# Substitutions in a nanobody against an ArsR family regulator

The surface this nanobody covers on its target, an ArsR family transcriptional regulator from Alicyclobacillus, has two parts: a pair of helices with many small or nonpolar side chains, and a charged loop bearing a tryptophan. All structures here are modelled, so every effect on binding is a prediction, not a measurement.

Target: MNSRAKDTVQGTAWDGLAVLCERQRLRIVEALSNGERCAAELSATLGIRQNTLSHHIKVLRDYELIRVRRDPDDQRWLYYSINEAKLRRLGHTLMRLADNARSAEETVERPKAATT

Starting nanobody: QVQLVESGGGLVQAGDSLRLACAASGITFSNYDLGWFRQAPGKEREYIARISDRSNKPYYADSVKGRYTISRDNAKNTAYLQMNSLKPEDTANYYCAAINLEKFSGGFNIFQYWGQGTQVTVSS

The two are predicted to dock like this:
Amino acid sequence: MNSRAKDTVQGTAWDGLAVLCERQRLRIVEALSNGERCAAELSATLGIRQNTLSHHIKVLRDYELIRVRRDPDDQRWLYYSINEAKLRRLGHTLMRLADNARSAEETVERPKAATT
Amino acid sequence: QVQLVESGGGLVQAGDSLRLACAASGITFSNYDLGWFRQAPGKEREYIARISDRSNKPYYADSVKGRYTISRDNAKNTAYLQMNSLKPEDTANYYCAAINLEKFSGGFNIFQYWGQGTQVTVSS
């Protein structure tokens, strides 16, 4: 597979935002914002059932919102962490919408505050 | 039928030590990783320690590192949690858990078996 096929499967920034805006996936991402966690830790801490957690982890990985590494001391254990760069790009997408709205407001004639 | 039974909890004063035990039955103990979790009233369950036969390096959460030691005795089918320099913040229900990683692939590891818990209360 080449990088263009991989990018197509990953979808647009809007797809990443839609994936993130699921309640359980937001809880998982928030937990991972404080450091990497294994699945056992996420399940026990968040109270998410094993099959539900597995599904959400797969979705988050598929959209590259989280990364995974193996424990170097015991490669049977996987640890998940935030893909910080991807999360930043999603945040910039939202900021662009806010900036567009601000620019539109600036071109509309507003009652000018009296010059003082 | 798999059973995990915790023991050794109780009421102690700050600065004291306690040793928890987790006796396992119905499993081939050496095939399992053993973990300890705790849950204080009104708080989320916390993953605090793990030990494996296949690794020389136990895992500890930062909140207990240096004060707690996990160990196992395969001849007795028992895991232990030695807790030193106890603080009121260590007050919780402590749970033992077990997972057989030989039956899991891909590293998505969730503990399969849980004990009923043993209460540790640390007074000031």
């Amino acid at each position: 597979m080449n990088s263009r096929a991989k990018d197509t499967v990953q979808g647009t920034a809007w797809d990443g935002l839609a994936v993130l805006c699921e309640r359980q996936r937001l809880r998982i991402v928030e937990a991972l914002s404080n450091g990497e966690r294994c699945a056992a830790e996420l399940s026990a801490t968040l109270g998410i059932r094993q099959n539900t957690l597995s599904h959400h982890i797969k979705v988050l990985r598929d959209y590259e919102l989280i990364r995974v590494r193996r424990d170097p001391d015991d490669q049977r254990w996987l640890y998940y962490s935030i893909n910080e760069a991807k999360l930043r790009r999603l945040g910039h997408t939202l900021m662009r919408l806010a900036d567009n709205a601000r620019s539109a407001e600036e071109t509309v004639e507003r009652p000018k505050a009296a010059t003082t | 039928q798999v059973q995990l039974v915790e023991s050794g909890g109780g009421l102690v004063q700050a600065g004291d030590s306690l040793r928890l035990a987790c006796a396992a039955s119905g499993i081939t103990f050496s095939n399992y990783d053993l973990g300890w979790f705790r849950q204080a009233p009104g708080k989320e369950r916390e993953y605090i320690a793990r030990i494996s036969d296949r690794s020389n390096k136990p895992y500890y959460a930062d909140s207990v590192k240096g004060r707690y030691t996990i160990s196992r005795d395969n001849a007795k089918n028992t895991a232990y949690l030695q807790m030193n320099s106890l603080k009121p913040e260590d007050t919780a229900n402590y749970y033992c858990a077990a997972i057989n990683l030989e039956k899991f692939s891909g590293g998505f590891n969730i503990f399969q078996y849980w004990g009923q818990g043993t209460q540790v209360t640390v007074s000031s």

Numbering runs sequentially along each chain, without an antibody scheme. Each round modifies the current lead, initially the starting nanobody.

## Round 1: F108W and F111I

In the binder's CDR3, Phe108 rests against target Ala39, Leu53, Ser54 and Ile57, and Phe111 against Ala40 and Trp77. What happens when the first ring grows and the second becomes isoleucine?

Result: Predicted binding is reduced, and the model cannot place the variant reliably. Tryptophan may be too bulky, or isoleucine a poor substitute for a flat ring.

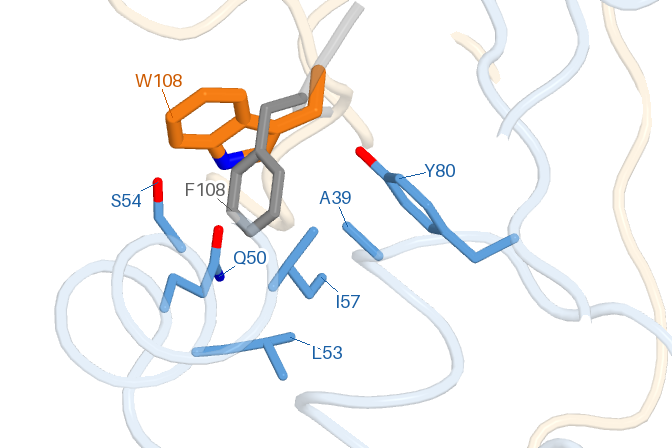
F108W near target Ala39, Leu53 and Ile57, with the old side chain gray, the new one orange and target residues blue. In every panel, a dashed line is a polar contact in that particular model; some don't hold up in repeat predictions, and the text doesn't count them.

## Round 2: N109P and F111Y

Binder Asn109 hydrogen-bonds to the backbone of target Ala40 and Arg76 and touches Trp77, while Phe111 contacts Ala40 and Trp77. How do proline and tyrosine fare?

Result: The pair is predicted to strengthen binding and becomes the current lead. Pro109 meets target Ala39 and makes a backbone hydrogen bond to Ser43, Tyr111 stays on Ala40, and Phe108 gains contacts with Gln50 and Tyr80. Proline may stiffen CDR3 usefully, though either substitution could be responsible.

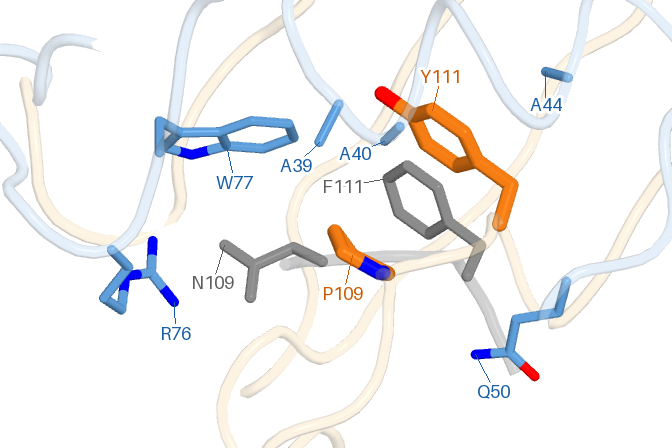
N109P and F111Y near target Ala39, Ala40 and Trp77.

## Round 3: D33E and Y111N

Asp33 in the binder's CDR1 forms a salt bridge with target Arg76 and a hydrogen bond to Trp77, close to the like-charged Asp74. What if it lengthens while Tyr111, on target Ala40, becomes asparagine?

Result: This is a much poorer predicted binder, with no dependable docking position. Glutamate may overreach its partners, and asparagine offers Ala40 little nonpolar surface.

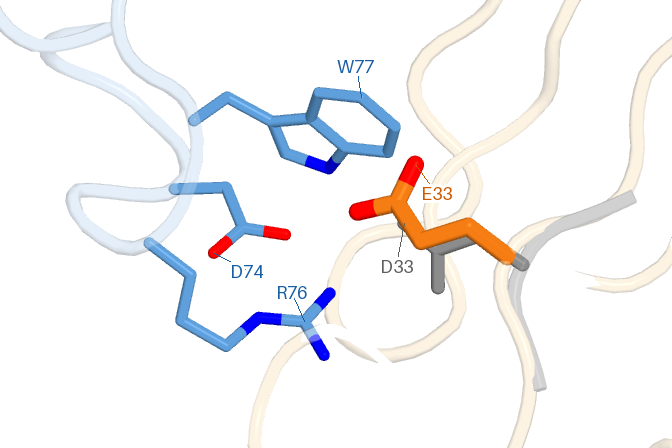
D33E, laid onto the earlier design's pose, near target Asp74, Arg76 and Trp77.

## Round 4: D33Y and Y111V

Can tyrosine replace binder Asp33 beside target Arg76 and Trp77, with valine replacing Tyr111 on Ala40?

Result: Predicted binding is sharply reduced, and the placement is again uncertain. Losing the charge that pairs with target Arg76, the ring at 111, or both could explain it.

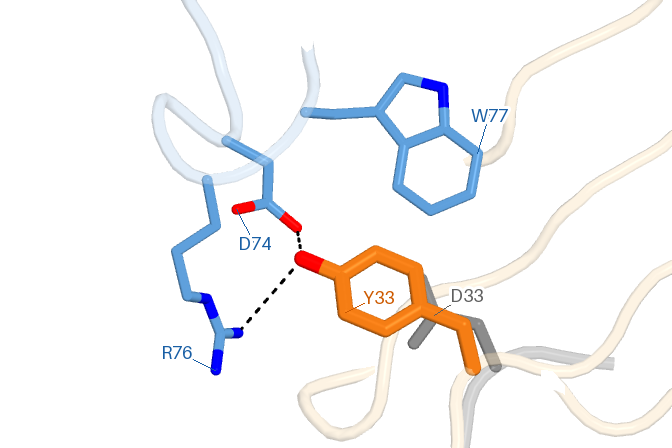
D33Y near target Asp74, Arg76 and Trp77.

## Round 5: S52R and Y111F

Ser52 in the binder's CDR2 hydrogen-bonds to target Asp74 and Arg76. What follows if it becomes arginine and Tyr111, on target Ala40, reverts to phenylalanine?

Result: The combination is predicted to be strongly deleterious. Arg52 forms a salt bridge with target Asp71, but binder Lys57 loses its bridge to Asp73. Since Phe111 still contacts Ala40, the likelier cause is a long arginine disturbing the polar network.

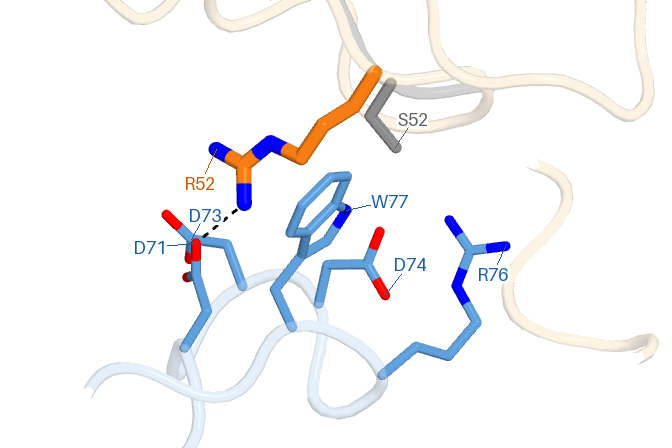
S52R near target Asp71, Asp73, Asp74 and Arg76.

## Round 6: L101W and P109T

Binder Leu101 lies against target Arg76 and Trp77, and Pro109 against Ala39 and Ser43. What do tryptophan and threonine do here?

Result: They are predicted to diminish binding. Trp101 only grazes target Arg76, while Thr109 hydrogen-bonds to the Ala40 backbone and touches Trp77. The large ring may fit poorly, or CDR3 may miss proline's rigidity.

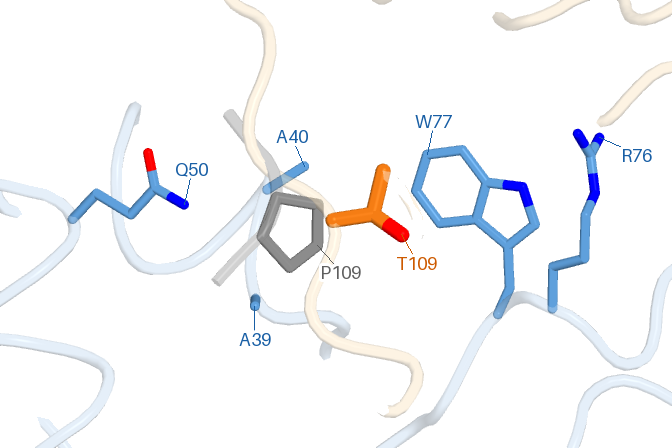
P109T near target Ala39, Ala40 and Trp77.

## Round 7: R50Q and F104L

Binder Arg50 lies along target Trp77 and hydrogen-bonds to Tyr79, whereas Phe104 just brushes Gln50. How do glutamine and leucine compare?

Result: Predicted binding is reduced. The binder's Gln50 keeps the Trp77 contact but lacks the Tyr79 bond, and Ile99 and Leu101 lose touch with Trp77. Leu104 stays peripheral, so arginine's lost reach and charge probably matter more.

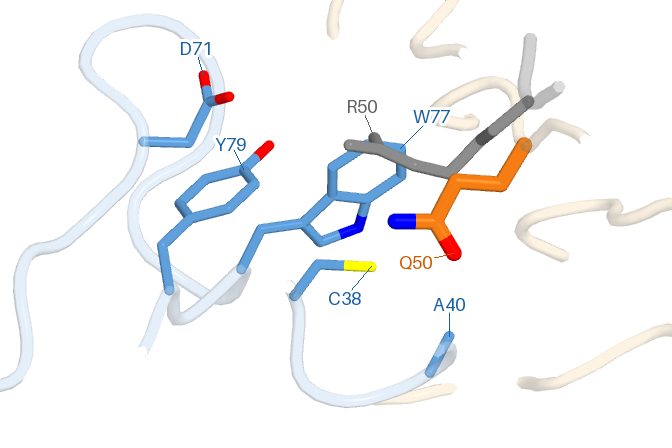
R50Q near target Asp71, Trp77 and Tyr79.

## Round 8: R50N, K57R and Y111K

In the binder, Arg50 contacts target Trp77 and Tyr79, Lys57 pairs with Asp73, and Tyr111 covers Ala40. What if they become asparagine, arginine and lysine?

Result: The trio is predicted to weaken binding greatly, leaving no credible arrangement. Asparagine may be too short to reach Tyr79, and lysine brings charge to a nonpolar contact.

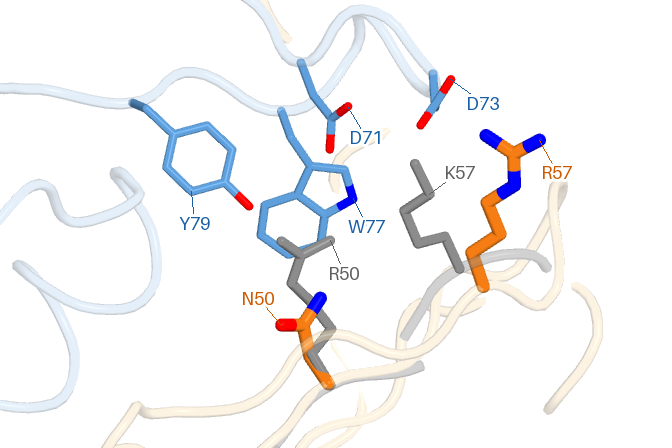
R50N and K57R, laid onto the earlier design's pose, near target Asp73, Trp77 and Tyr79.

## Round 9: K57R and Y111L

Can arginine take over binder Lys57's salt bridge to target Asp73 while leucine replaces Tyr111 on Ala40?

Result: The variant is a far poorer predicted binder and cannot be docked with confidence. Arginine preserves the charge, so suspicion falls on losing the aromatic ring, though neither substitution is tested alone.

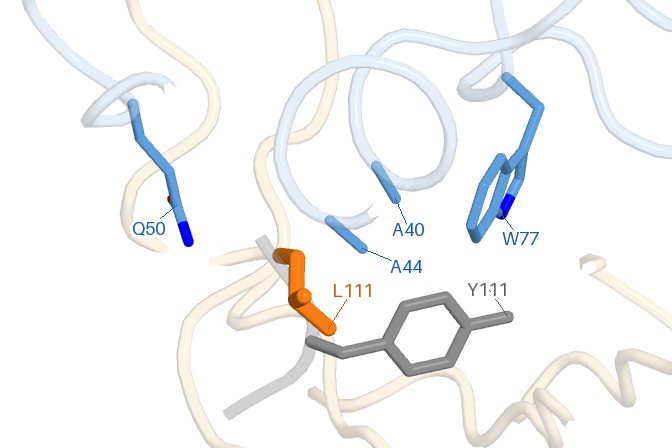
Y111L near target Ala40, Ala44 and Trp77.

## Round 10: S55T, L101A and F108L

Binder Ser55 skims target Asp73, Leu101 contacts Arg76 and Trp77, and Phe108 spans both helices and reaches Tyr80. What comes of threonine, alanine and leucine?

Result: Together they are predicted to be deleterious. Thr55 settles against target Asp73, but Ala101 scarcely reaches Arg76, and Leu108 lacks the contacts with Ser43, Ile57 and Tyr80. Thinner packing may outweigh the new polar contacts elsewhere.

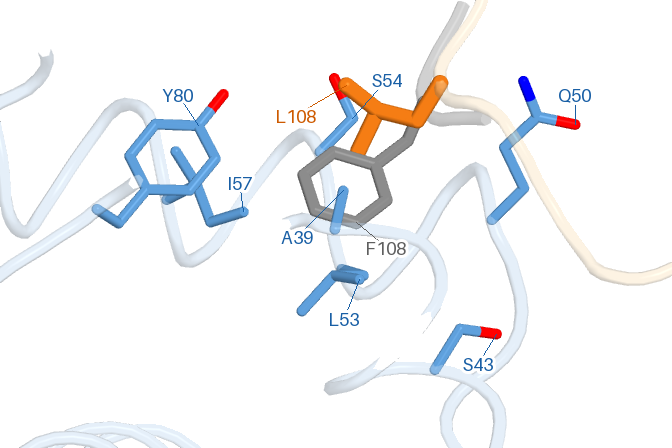
F108L near target Ala39, Leu53, Ile57 and Tyr80.

## Round 11: L101E, F108T and Y111P

Binder Leu101 meets target Arg76 and Trp77, Phe108 the helices, and Tyr111 Ala40. How do glutamate, threonine and proline perform?

Result: Predicted binding is greatly reduced, with no trustworthy placement. Removing both rings and a leucine probably strips away too much nonpolar surface.

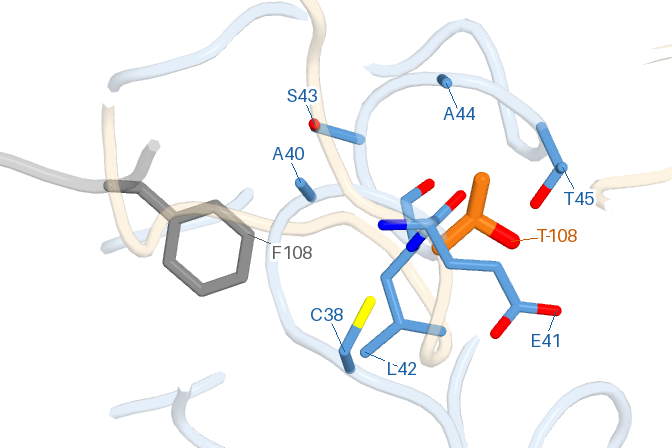
F108T, laid onto the earlier design's pose, near target Ala40, Ser43 and Ala44.

## Round 12: N31S and S55T

Binder Asn31 makes no lasting target contact, and Ser55 only skims target Asp73. What do serine and threonine change?

Result: Predicted binding is improved, making this the current lead. Neither new residue adds a contact, but binder Arg54 pairs with target Asp74 and Tyr59 hydrogen-bonds to Asp71. Both bonds also appear in round 10, suggesting that Thr55 shifts CDR2, although Ser31 may contribute.

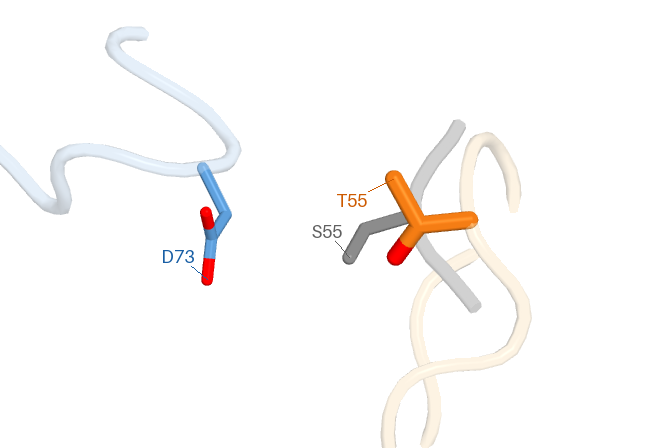
S55T beside target Asp73.

## Round 13: N56G and Y59F

Binder Asn56 has no steady target partner, while Tyr59 touches and hydrogen-bonds to target Asp71. What happens with glycine and phenylalanine?

Result: These substitutions are predicted to weaken binding. Phe59 makes only glancing contact with target Asp71 and Tyr79. The missing hydroxyl is a plausible cause, and glycine may also loosen CDR2.

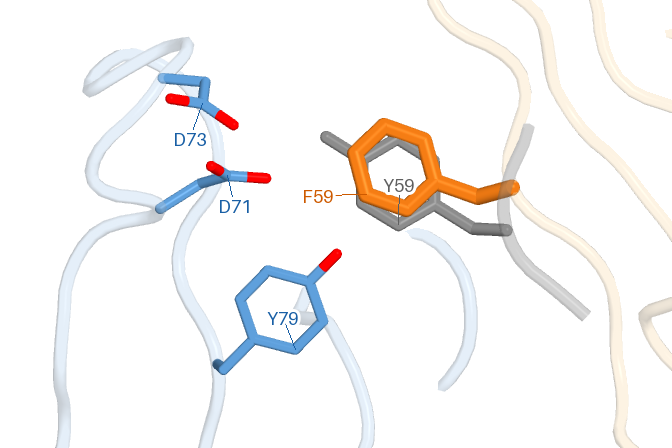
Y59F near target Asp71, Asp73 and Tyr79.

## Round 14: R50T, L101V and P109Q

Binder Arg50 engages target Trp77 and Tyr79, Leu101 Arg76 and Trp77, and Pro109 Ala39 and Ser43. How do threonine, valine and glutamine fare?

Result: The set is predicted to diminish binding severely, and its position on the target is unresolved. Losing arginine's reach and proline's constraint may both contribute.

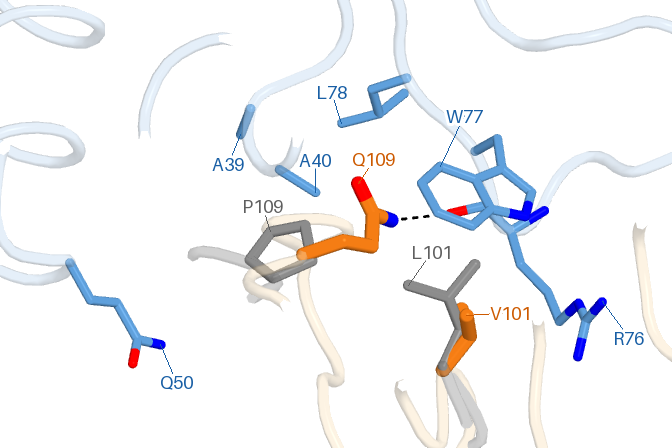
P109Q and L101V near target Ala39, Arg76 and Trp77.

## Round 15: K57Y, F108T and P109Y

Binder Lys57 pairs with target Asp73, while Phe108 and Pro109 sit against the helices. What if tyrosines replace the lysine and proline, and threonine the phenylalanine?

Result: A much poorer predicted binder emerges, without a reliable docking position. Tyrosine cannot form the salt bridge, and threonine probably covers too little of the helices.

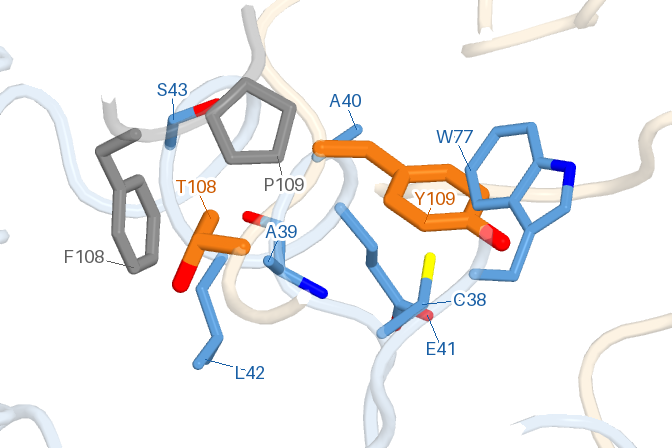
F108T and P109Y, laid onto the earlier design's pose, near target Ala39, Ala40 and Ser43.

## Round 16: L34M, L101A and F104N

Binder Leu34 has no steady target contact, Leu101 touches target Arg76 and Trp77, and Phe104 brushes Gln50. What do methionine, alanine and asparagine bring?

Result: They are predicted to boost binding, giving a new lead. Ala101 keeps both contacts, while Met34 and Asn104 make no lasting ones. Binder Tyr47 and Arg50 gain bonds to target Glu41, though Phe108 leaves Ser54 and Ile57. The nanobody may sit slightly differently, but the contacts do not single out a cause.

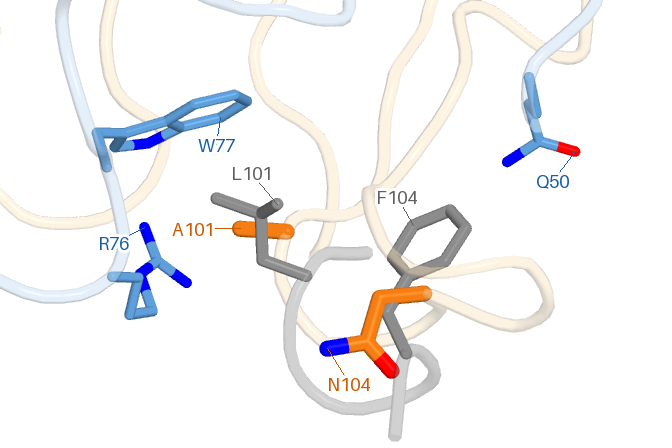
L101A and F104N near target Gln50, Arg76 and Trp77.

## What the target wants from a binder

The round 16 design is the best overall and a far better predicted binder than the start. It carries N31S, L34M, S55T, L101A, F104N, N109P and F111Y.

Final nanobody: QVQLVESGGGLVQAGDSLRLACAASGITFSSYDMGWFRQAPGKEREYIARISDRTNKPYYADSVKGRYTISRDNAKNTAYLQMNSLKPEDTANYYCAAINAEKNSGGFPIYQYWGQGTQVTVSS

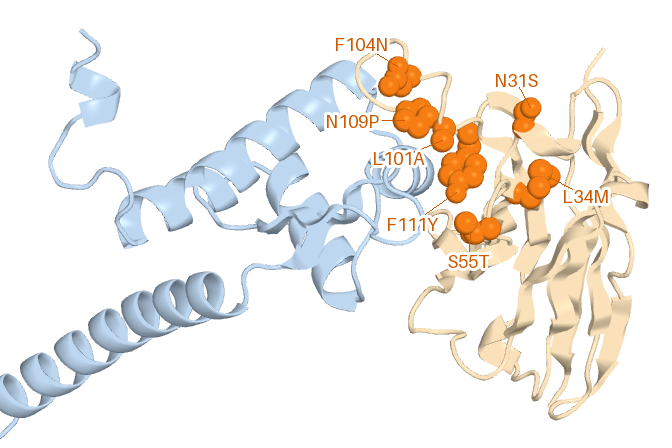
The final complex, with the target pale blue, the binder pale orange and side chains that differ from the start as orange spheres.

On the helices, the predictions favor aromatic cover: binder Phe108 against target Ala39, Gln50 and Leu53, and Tyr111 against Ala40 and Glu41, with a rigid Pro109 between them.

Around the charged loop, they favor well-spaced polar partners. Binder Asp33 pairs with target Arg76, Lys57 with Asp71 and Asp73, and Arg50 with Glu41 while also contacting Trp77 and Tyr79. The hydroxyls of Ser52 and Tyr59 bond to target Asp74 and Asp71, and alanine suffices at binder position 101.

The predictions disfavor nonaromatic residues at binder positions 108 and 111, shorter side chains at 50, replacement of Asp33, and added bulk at 52, 101 or 108. Because substitutions always come in groups here, each preference remains an inference.